Scientist: The target is an antibiotic biosynthesis monooxygenase from Paracoccaceae. Its site spans helices, strands and adjoining loops.

Target sequence: MSTQPATITAEGAGPVLEIVTFRLLDGTDEAAFLTAAAGTEALLRERGSLVRRALVRDADGLWTDVVEWTSIEAAMAAAEAVMSHPDFAPFGAMIDPGTVTMRHAPIRWRMD

Starting minibinder, 82 residues: SIKELFELLKKAGDNFYKVPDIVWEKAFKVYLAARARGGEGYEAIVKKQAAKMRKELSKYFSEEELDEIEEAFYEFMEELRQ

Predicted complex (target, then binder):
């Protein structure tokens, strides 16, 4: 087998980084949010295209959910699945919709 | 379906990654807003986000293409409503 993660930039064939930033609804308990986030793990892993994920928060309360997917198609399929799956609802319910930004970018280089 | 929407968005060429970001952000905002309201006002939320999506995509697509994308977005969001 000769398939290696490639630095493919033109047609979305290679791995992508999904970067979502948001704030939580006022008064949201962080421990409850992290519990809800943990509750999404099985759902996100189910398709076998999740490479890694980190959920971070800065000092000002801006959260960033960073997920590496094997392809843009995989990211889009996962997005559809989460929006129709009840295990995502507790996590999504704590997010302030008006604060969400989302970006996907092909990975051009990475170090492990 | 999400696949139909994806195929329409590929017409953006070199801007392909930016275009999915616009579309998915709007879909996700509909999802979050609808859940915050217990599903109340879903159609109005979809219409608001579709209008924002169309405006942001207008520099990448013709009016005819935007009509197709918007219709596909409404179909996708209705499929998710279930």
């Amino acid at each position: 087998m000769s398939t290696q993660p490639a630095t493919i930039t033109a047609e979305g064939a290679g791995p992508v980084l999904e970067i979502v930033t948001f704030r939580l609804l006022d008064g949201t308990d962080e421990a409850a949010f992290l519990t809800a986030a943990a509750g999404t793990e099985a759902l996100l892993r189910e398709r076998g295209s999740l490479v890694r994920r980190a959920l971070v928060r800065d000092a000002d309360g801006l959260w960033t959910d960073v997920v590496e997917w094997t392809s843009i198609e995989a990211a889009m399929a996962a997005a559809e699945a989460v929006m129709s799956h009840p295990d995502f609802a507790p996590f999504g319910a704590m997010i302030d919709p008006g604060t969400v930004t989302m970006r996907h970018a092909p990975i051009r280089w990475r170090m492990d | 379906s999400i696949k139909e929407l994806f195929e329409l968005l590929k017409k953006a060429g070199d801007n392909f990654y930016k275009v999915p970001d616009i579309v998915w952000e709007k879909a996700f905002k509909v999802y979050l807003a609808a859940r915050a309201r217990g599903g109340e006002g879903y159609e109005a939320i979809v219409k608001k986000q579709a209008a924002k999506m169309r405006k942001e995509l207008s520099k990448y697509f013709s009016e005819e293409e935007l009509d197709e994308i918007e219709e596909a977005f409404y179909e996708f969001m209705e499929e998710l409503r279930q």

How do they meet?

Colleague: Mostly through the binder's second helix, with support from its first and fourth. All structures and effects here are computed, not measured experimentally. Each design is compared with the incumbent, the best so far.

Scientist: What do D21L and L32S, in the binder's second helix, do?

Colleague: Predicted binding is much weaker. D21 hydrogen-bonds to target H104, while L32 rests against target G92, I95 and P97. The substitutions remove a polar group and a hydrophobic side chain, but the new pose is too uncertain to interpret.

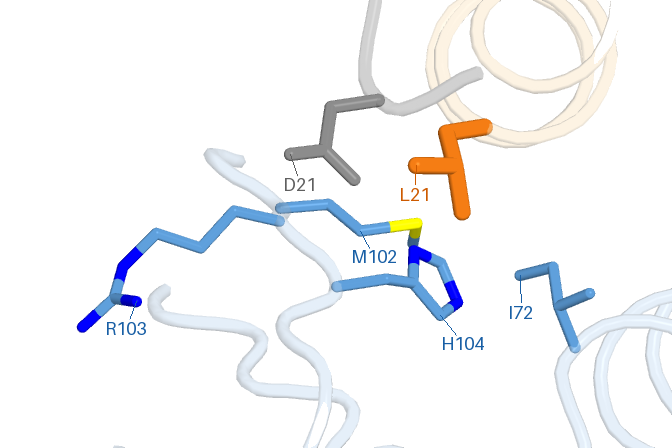
Binder substitution D21L, with the old side chain gray, the new one orange and target I72, M102, R103 and H104 blue. The close-ups each come from a single predicted structure, whose polar contacts are dashed; only those that persist from model to model count as bonds in the text.

Scientist: And I2M with R35V?

Colleague: The modelled interaction gets stronger, making this the incumbent. In the first helix, M2 keeps isoleucine's contact with target E80 and adds target M76. In the second, V35 meets target A93 instead of A89. Both plausibly suit these nonpolar neighbours, but their effects cannot be separated.

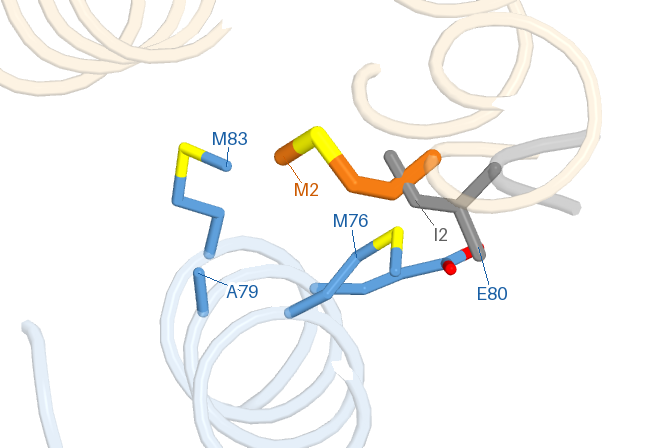
I2M beside target M76, A79, E80 and M83.

Scientist: What about D14Q and L32K?

Colleague: This design is far less likely to bind, by the model. Binder loop position 14 has no steady contact either way. K32 hydrogen-bonds to the target backbone at G92, A93 and I95, and the pose shifts. Those bonds may not repay the cost of putting a charge where leucine packs.

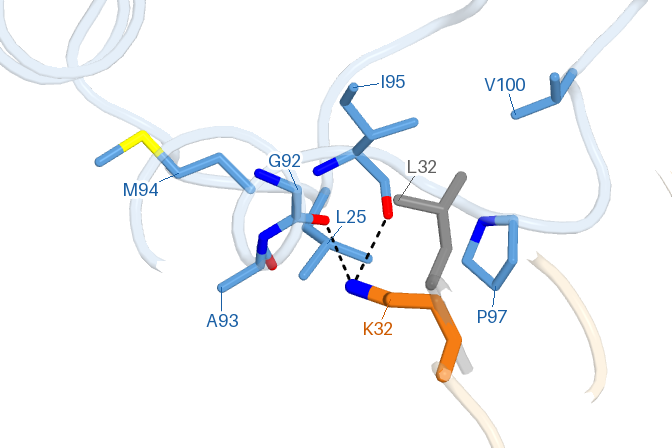
L32K among target G92, A93, I95 and P97.

Scientist: And L32S alone?

Colleague: Predicted affinity is lower. Serine retains target P97 but loses G92 and I95, while binder E25 and F28 lose contacts with target M102. Position 32 seems to need hydrophobic bulk. The larger drop alongside D21L hints that D21 matters too, although the parent designs differ.

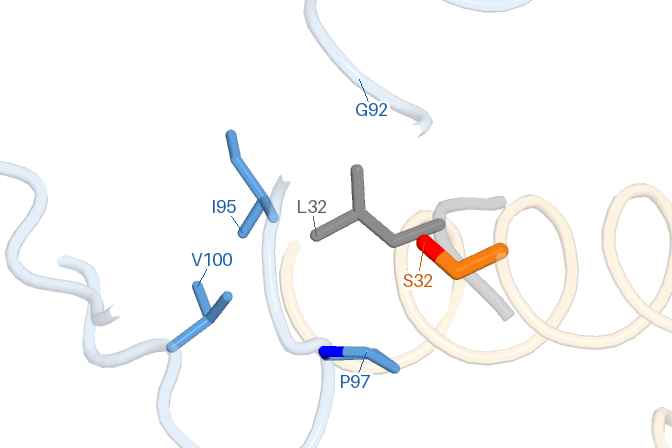
L32S near target G92, I95, P97 and V100.

Scientist: How do W24T and Y31M fare?

Colleague: They are expected to give a weaker binder. From the second helix, W24 covers target I72, A75, M76, A79, M102 and H104, of which threonine reaches only M76 and M102. M31 keeps tyrosine's contact with target M83 but loses F88. Either loss of packing could be responsible.

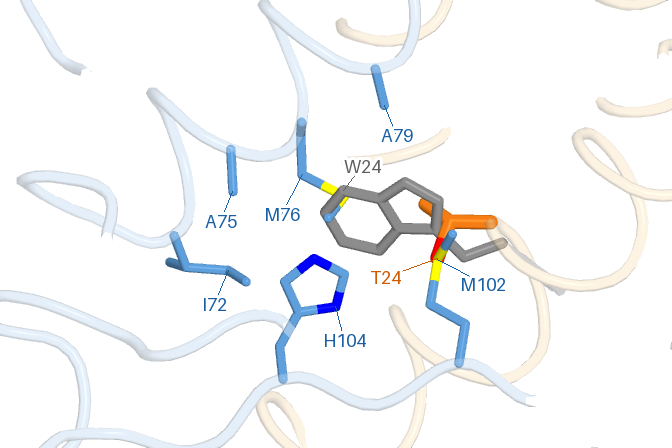
W24T facing target I72, A75, M76, A79, M102 and H104.

Scientist: What about W24F with A33W?

Colleague: Predicted binding is about the same, so the incumbent stays. F24 still touches target M76, M102 and H104, suggesting that tryptophan's full bulk is unnecessary. W33, though much larger than alanine, likewise meets only target P97.

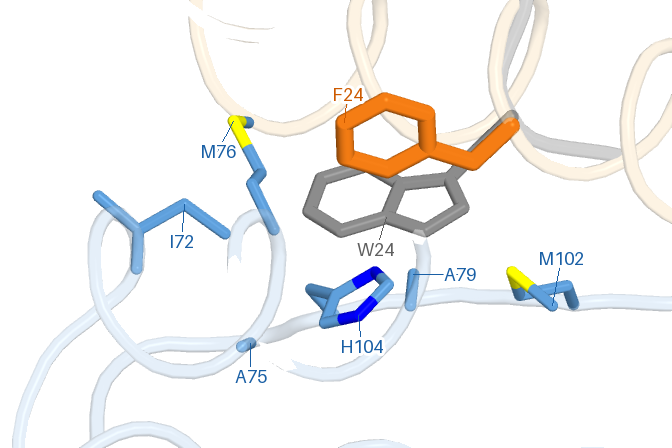
W24F with target residues including M76, M102 and H104.

Scientist: And M2L with G13A?

Colleague: Predicted affinity hardly moves, and neither is kept. L2 holds target E80 but loses M76. In the binder's loop, A13 merely grazes target I72, where glycine has no steady contact.

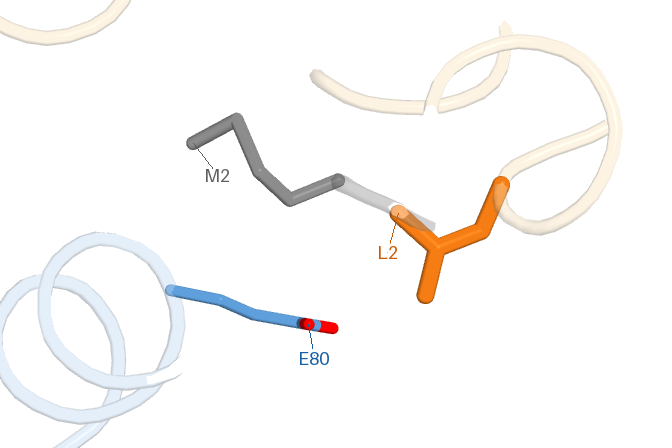
M2L beside target E80, with the old binder overlaid on the new pose.

Scientist: What happens with W24M and A36I?

Colleague: Predicted affinity is higher, and both carry forward. Flexible, nonpolar M24 retains target A75, M76, M102 and H104. Further along the second helix, I36 reaches target L25, A93 and P97, whereas alanine has no steady partner. Extending the hydrophobic contact may explain the gain, though neither substitution is tested alone.

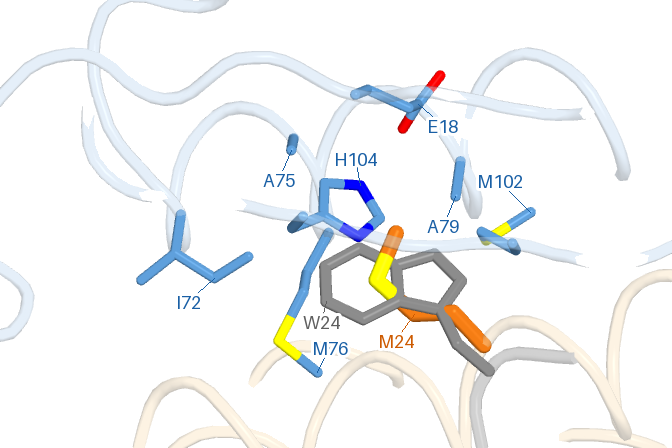
W24M among target I72, A75, M76, M102 and H104.

Scientist: How about F6Y and K29S?

Colleague: The modelled interaction gets weaker. In the first helix, Y6 preserves phenylalanine's packing against target E73 and M76 and adds a hydrogen bond to E73. In the second, S29 loses lysine's hydrogen bond to the backbone of target V100 and only brushes that loop. This loss, or the cost of burying tyrosine's hydroxyl, may outweigh the new bond.

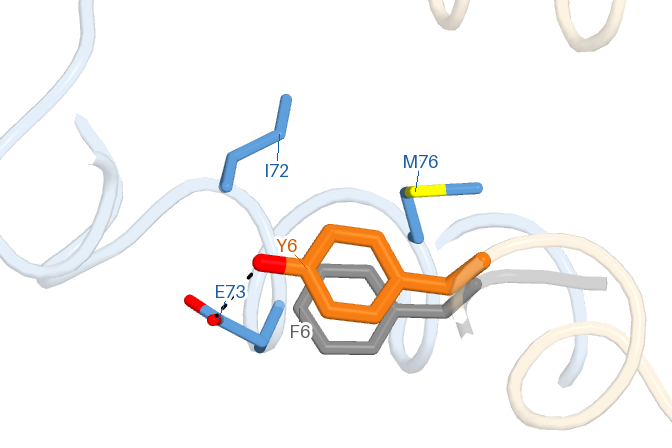
F6Y against target I72, E73 and M76.

Scientist: And S1G with Y74R?

Colleague: Predicted binding is essentially unchanged, so neither is adopted. The binder's first residue only skims target E80 in both forms, and position 74, in its fourth helix, makes no steady contact.

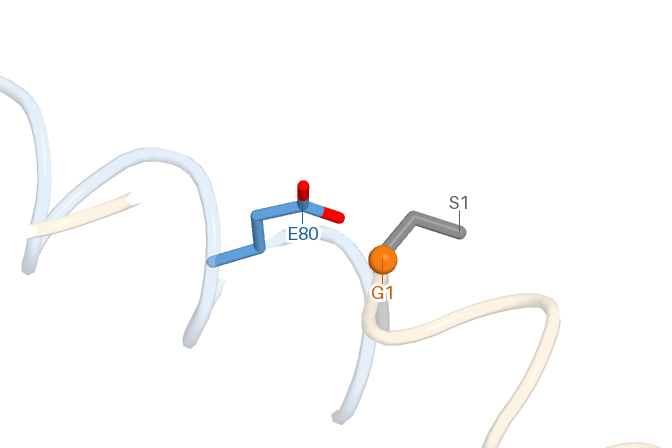
S1G near target E80.

Scientist: What do M2I and F28M do?

Colleague: By the model, this design is less likely to bind. I2 still lies against target M76 and E80, though without the backbone hydrogen bond to E80. Midway along the second helix, F28 sits against target F88, V100 and M102, while M28 meets only target M83. The aromatic ring probably fills this hydrophobic patch better.

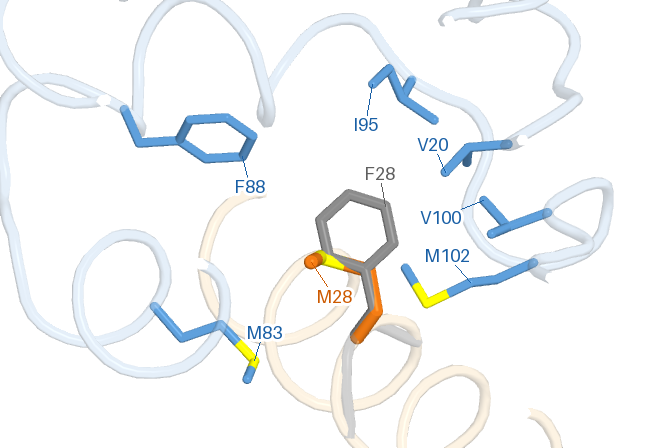
F28M among target V20, M83, F88, I95, V100 and M102.

Scientist: And S1E with L80H?

Colleague: The modelled interaction is about as strong, and the incumbent stands. E1 loses serine's faint touch on target E80. In the fourth helix, H80 exchanges leucine's packing against target M83 and S84 for packing and a hydrogen bond with target E80, apparently an even trade.

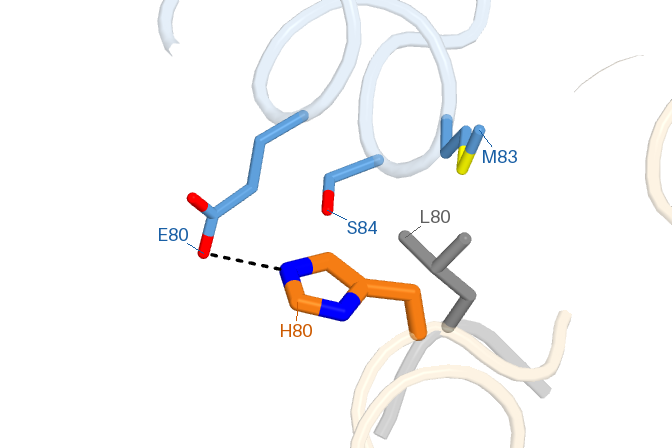
L80H beside target E80, M83 and S84.

Scientist: What about P20L?

Colleague: It is expected to be a stronger binder and becomes the incumbent. Both side chains contact target I72 and M76, so the partners alone don't explain it. Leucine may fit them more snugly or suit the second helix better than proline. Elsewhere, binder Y17 gains target H104 and binder F28 gains target M83, while some other contacts lapse.

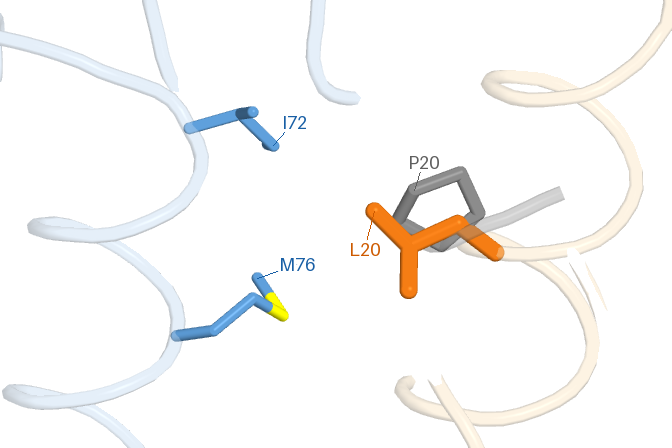
P20L against target I72 and M76.

Scientist: How do M2L and A44K fare?

Colleague: Predicted affinity stays level, and neither carries forward. L2 touches target M76 and E80 as methionine does. Position 44, in the binder's third helix, has no steady contact before or after.

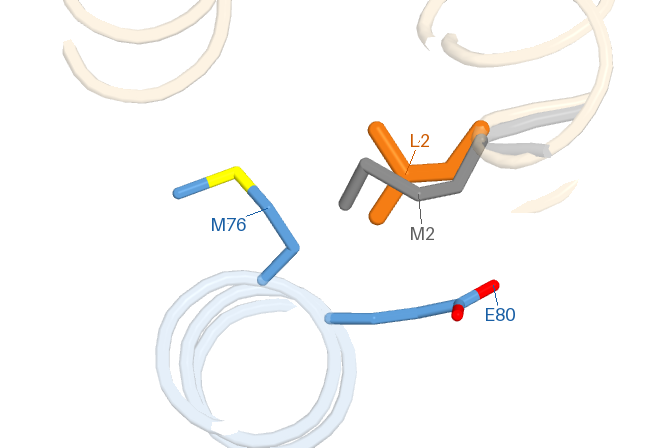
M2L next to target M76 and E80.

Scientist: And F6K with K29I?

Colleague: The design is about as likely to bind, by the model, so the incumbent remains. K6 loses target I72 but keeps M76 and forms a salt bridge with E73, which may compensate. I29 retains target V100 while losing P97.

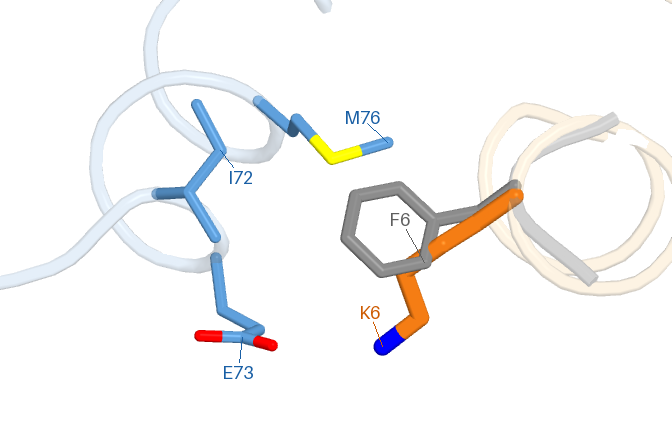
F6K facing target I72, E73 and M76.

Scientist: What does V35K do?

Colleague: It makes little difference to predicted binding and is not kept. Lysine gives up valine's packing against target A89 and A93 for a hydrogen bond to the backbone of target M83. Binder I36 also trades target L25 and P97 for A89 and G92, so this region seems to allow alternative arrangements.

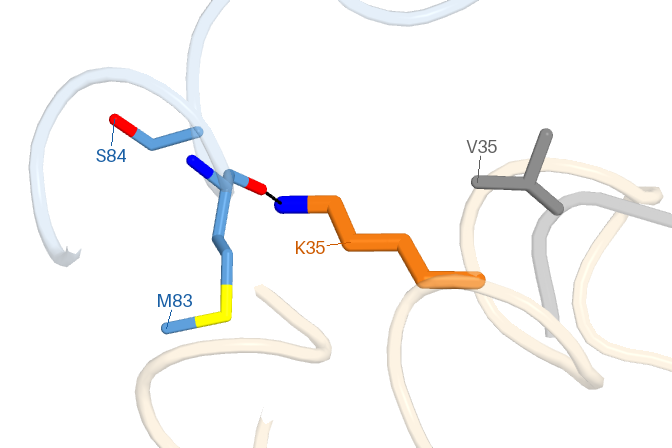
V35K near target M83 and S84, with the old binder overlaid on the new pose.

Scientist: And M2I alone?

Colleague: Predicted affinity is much the same, leaving the incumbent in place. Both residues rest against target M76 and E80. This suggests that R35V drives the earlier gain alongside I2M, and F28M the loss alongside M2I, although the surrounding sequences differ.

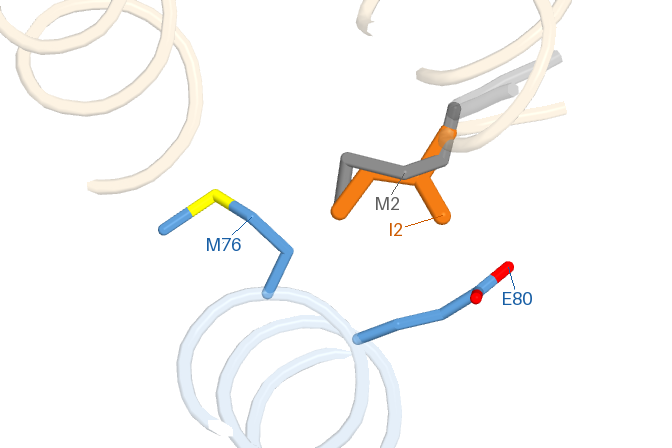
M2I beside target M76 and E80.

Scientist: Which design is best overall?

Colleague: The one carrying I2M, P20L, W24M, R35V and A36I. Its predicted binding is much stronger than the starting design's, and its interface is modelled with confidence.

Final sequence: SMKELFELLKKAGDNFYKVLDIVMEKAFKVYLAAVIRGGEGYEAIVKKQAAKMRKELSKYFSEEELDEIEEAFYEFMEELRQ

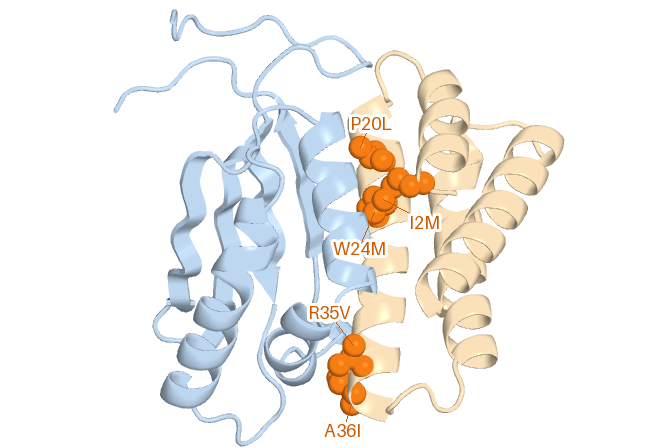
The whole final complex, with the target pale blue, the binder pale orange and side chains that differ from the start as orange spheres.

Scientist: So what does this target want from a binder?

Colleague: The predictions favor a helix with a long hydrophobic face. The clearest evidence is for leucine at binder position 20, against target I72 and M76, and at 32, against target G92, I95 and P97. Paired substitutions support methionine or an aromatic residue at 24, phenylalanine at 28 and isoleucine at 36. Binder Y31 covers target M83 and F88, and position 35 accepts valine or lysine.

Beside that face, the best model keeps binder D21 and E25 hydrogen-bonded to the target strand at H104 and M102, although neither is tested alone. Binder position 2 tolerates methionine, leucine or isoleucine.

The predictions argue against a small polar or charged residue at binder position 32. More tentatively, they disfavor losing the ring at 28, shrinking 24 to threonine or 29 to serine, and removing the carboxylate at 21. New hydrogen bonds or salt bridges that displace packing bring no predicted gain in these designs.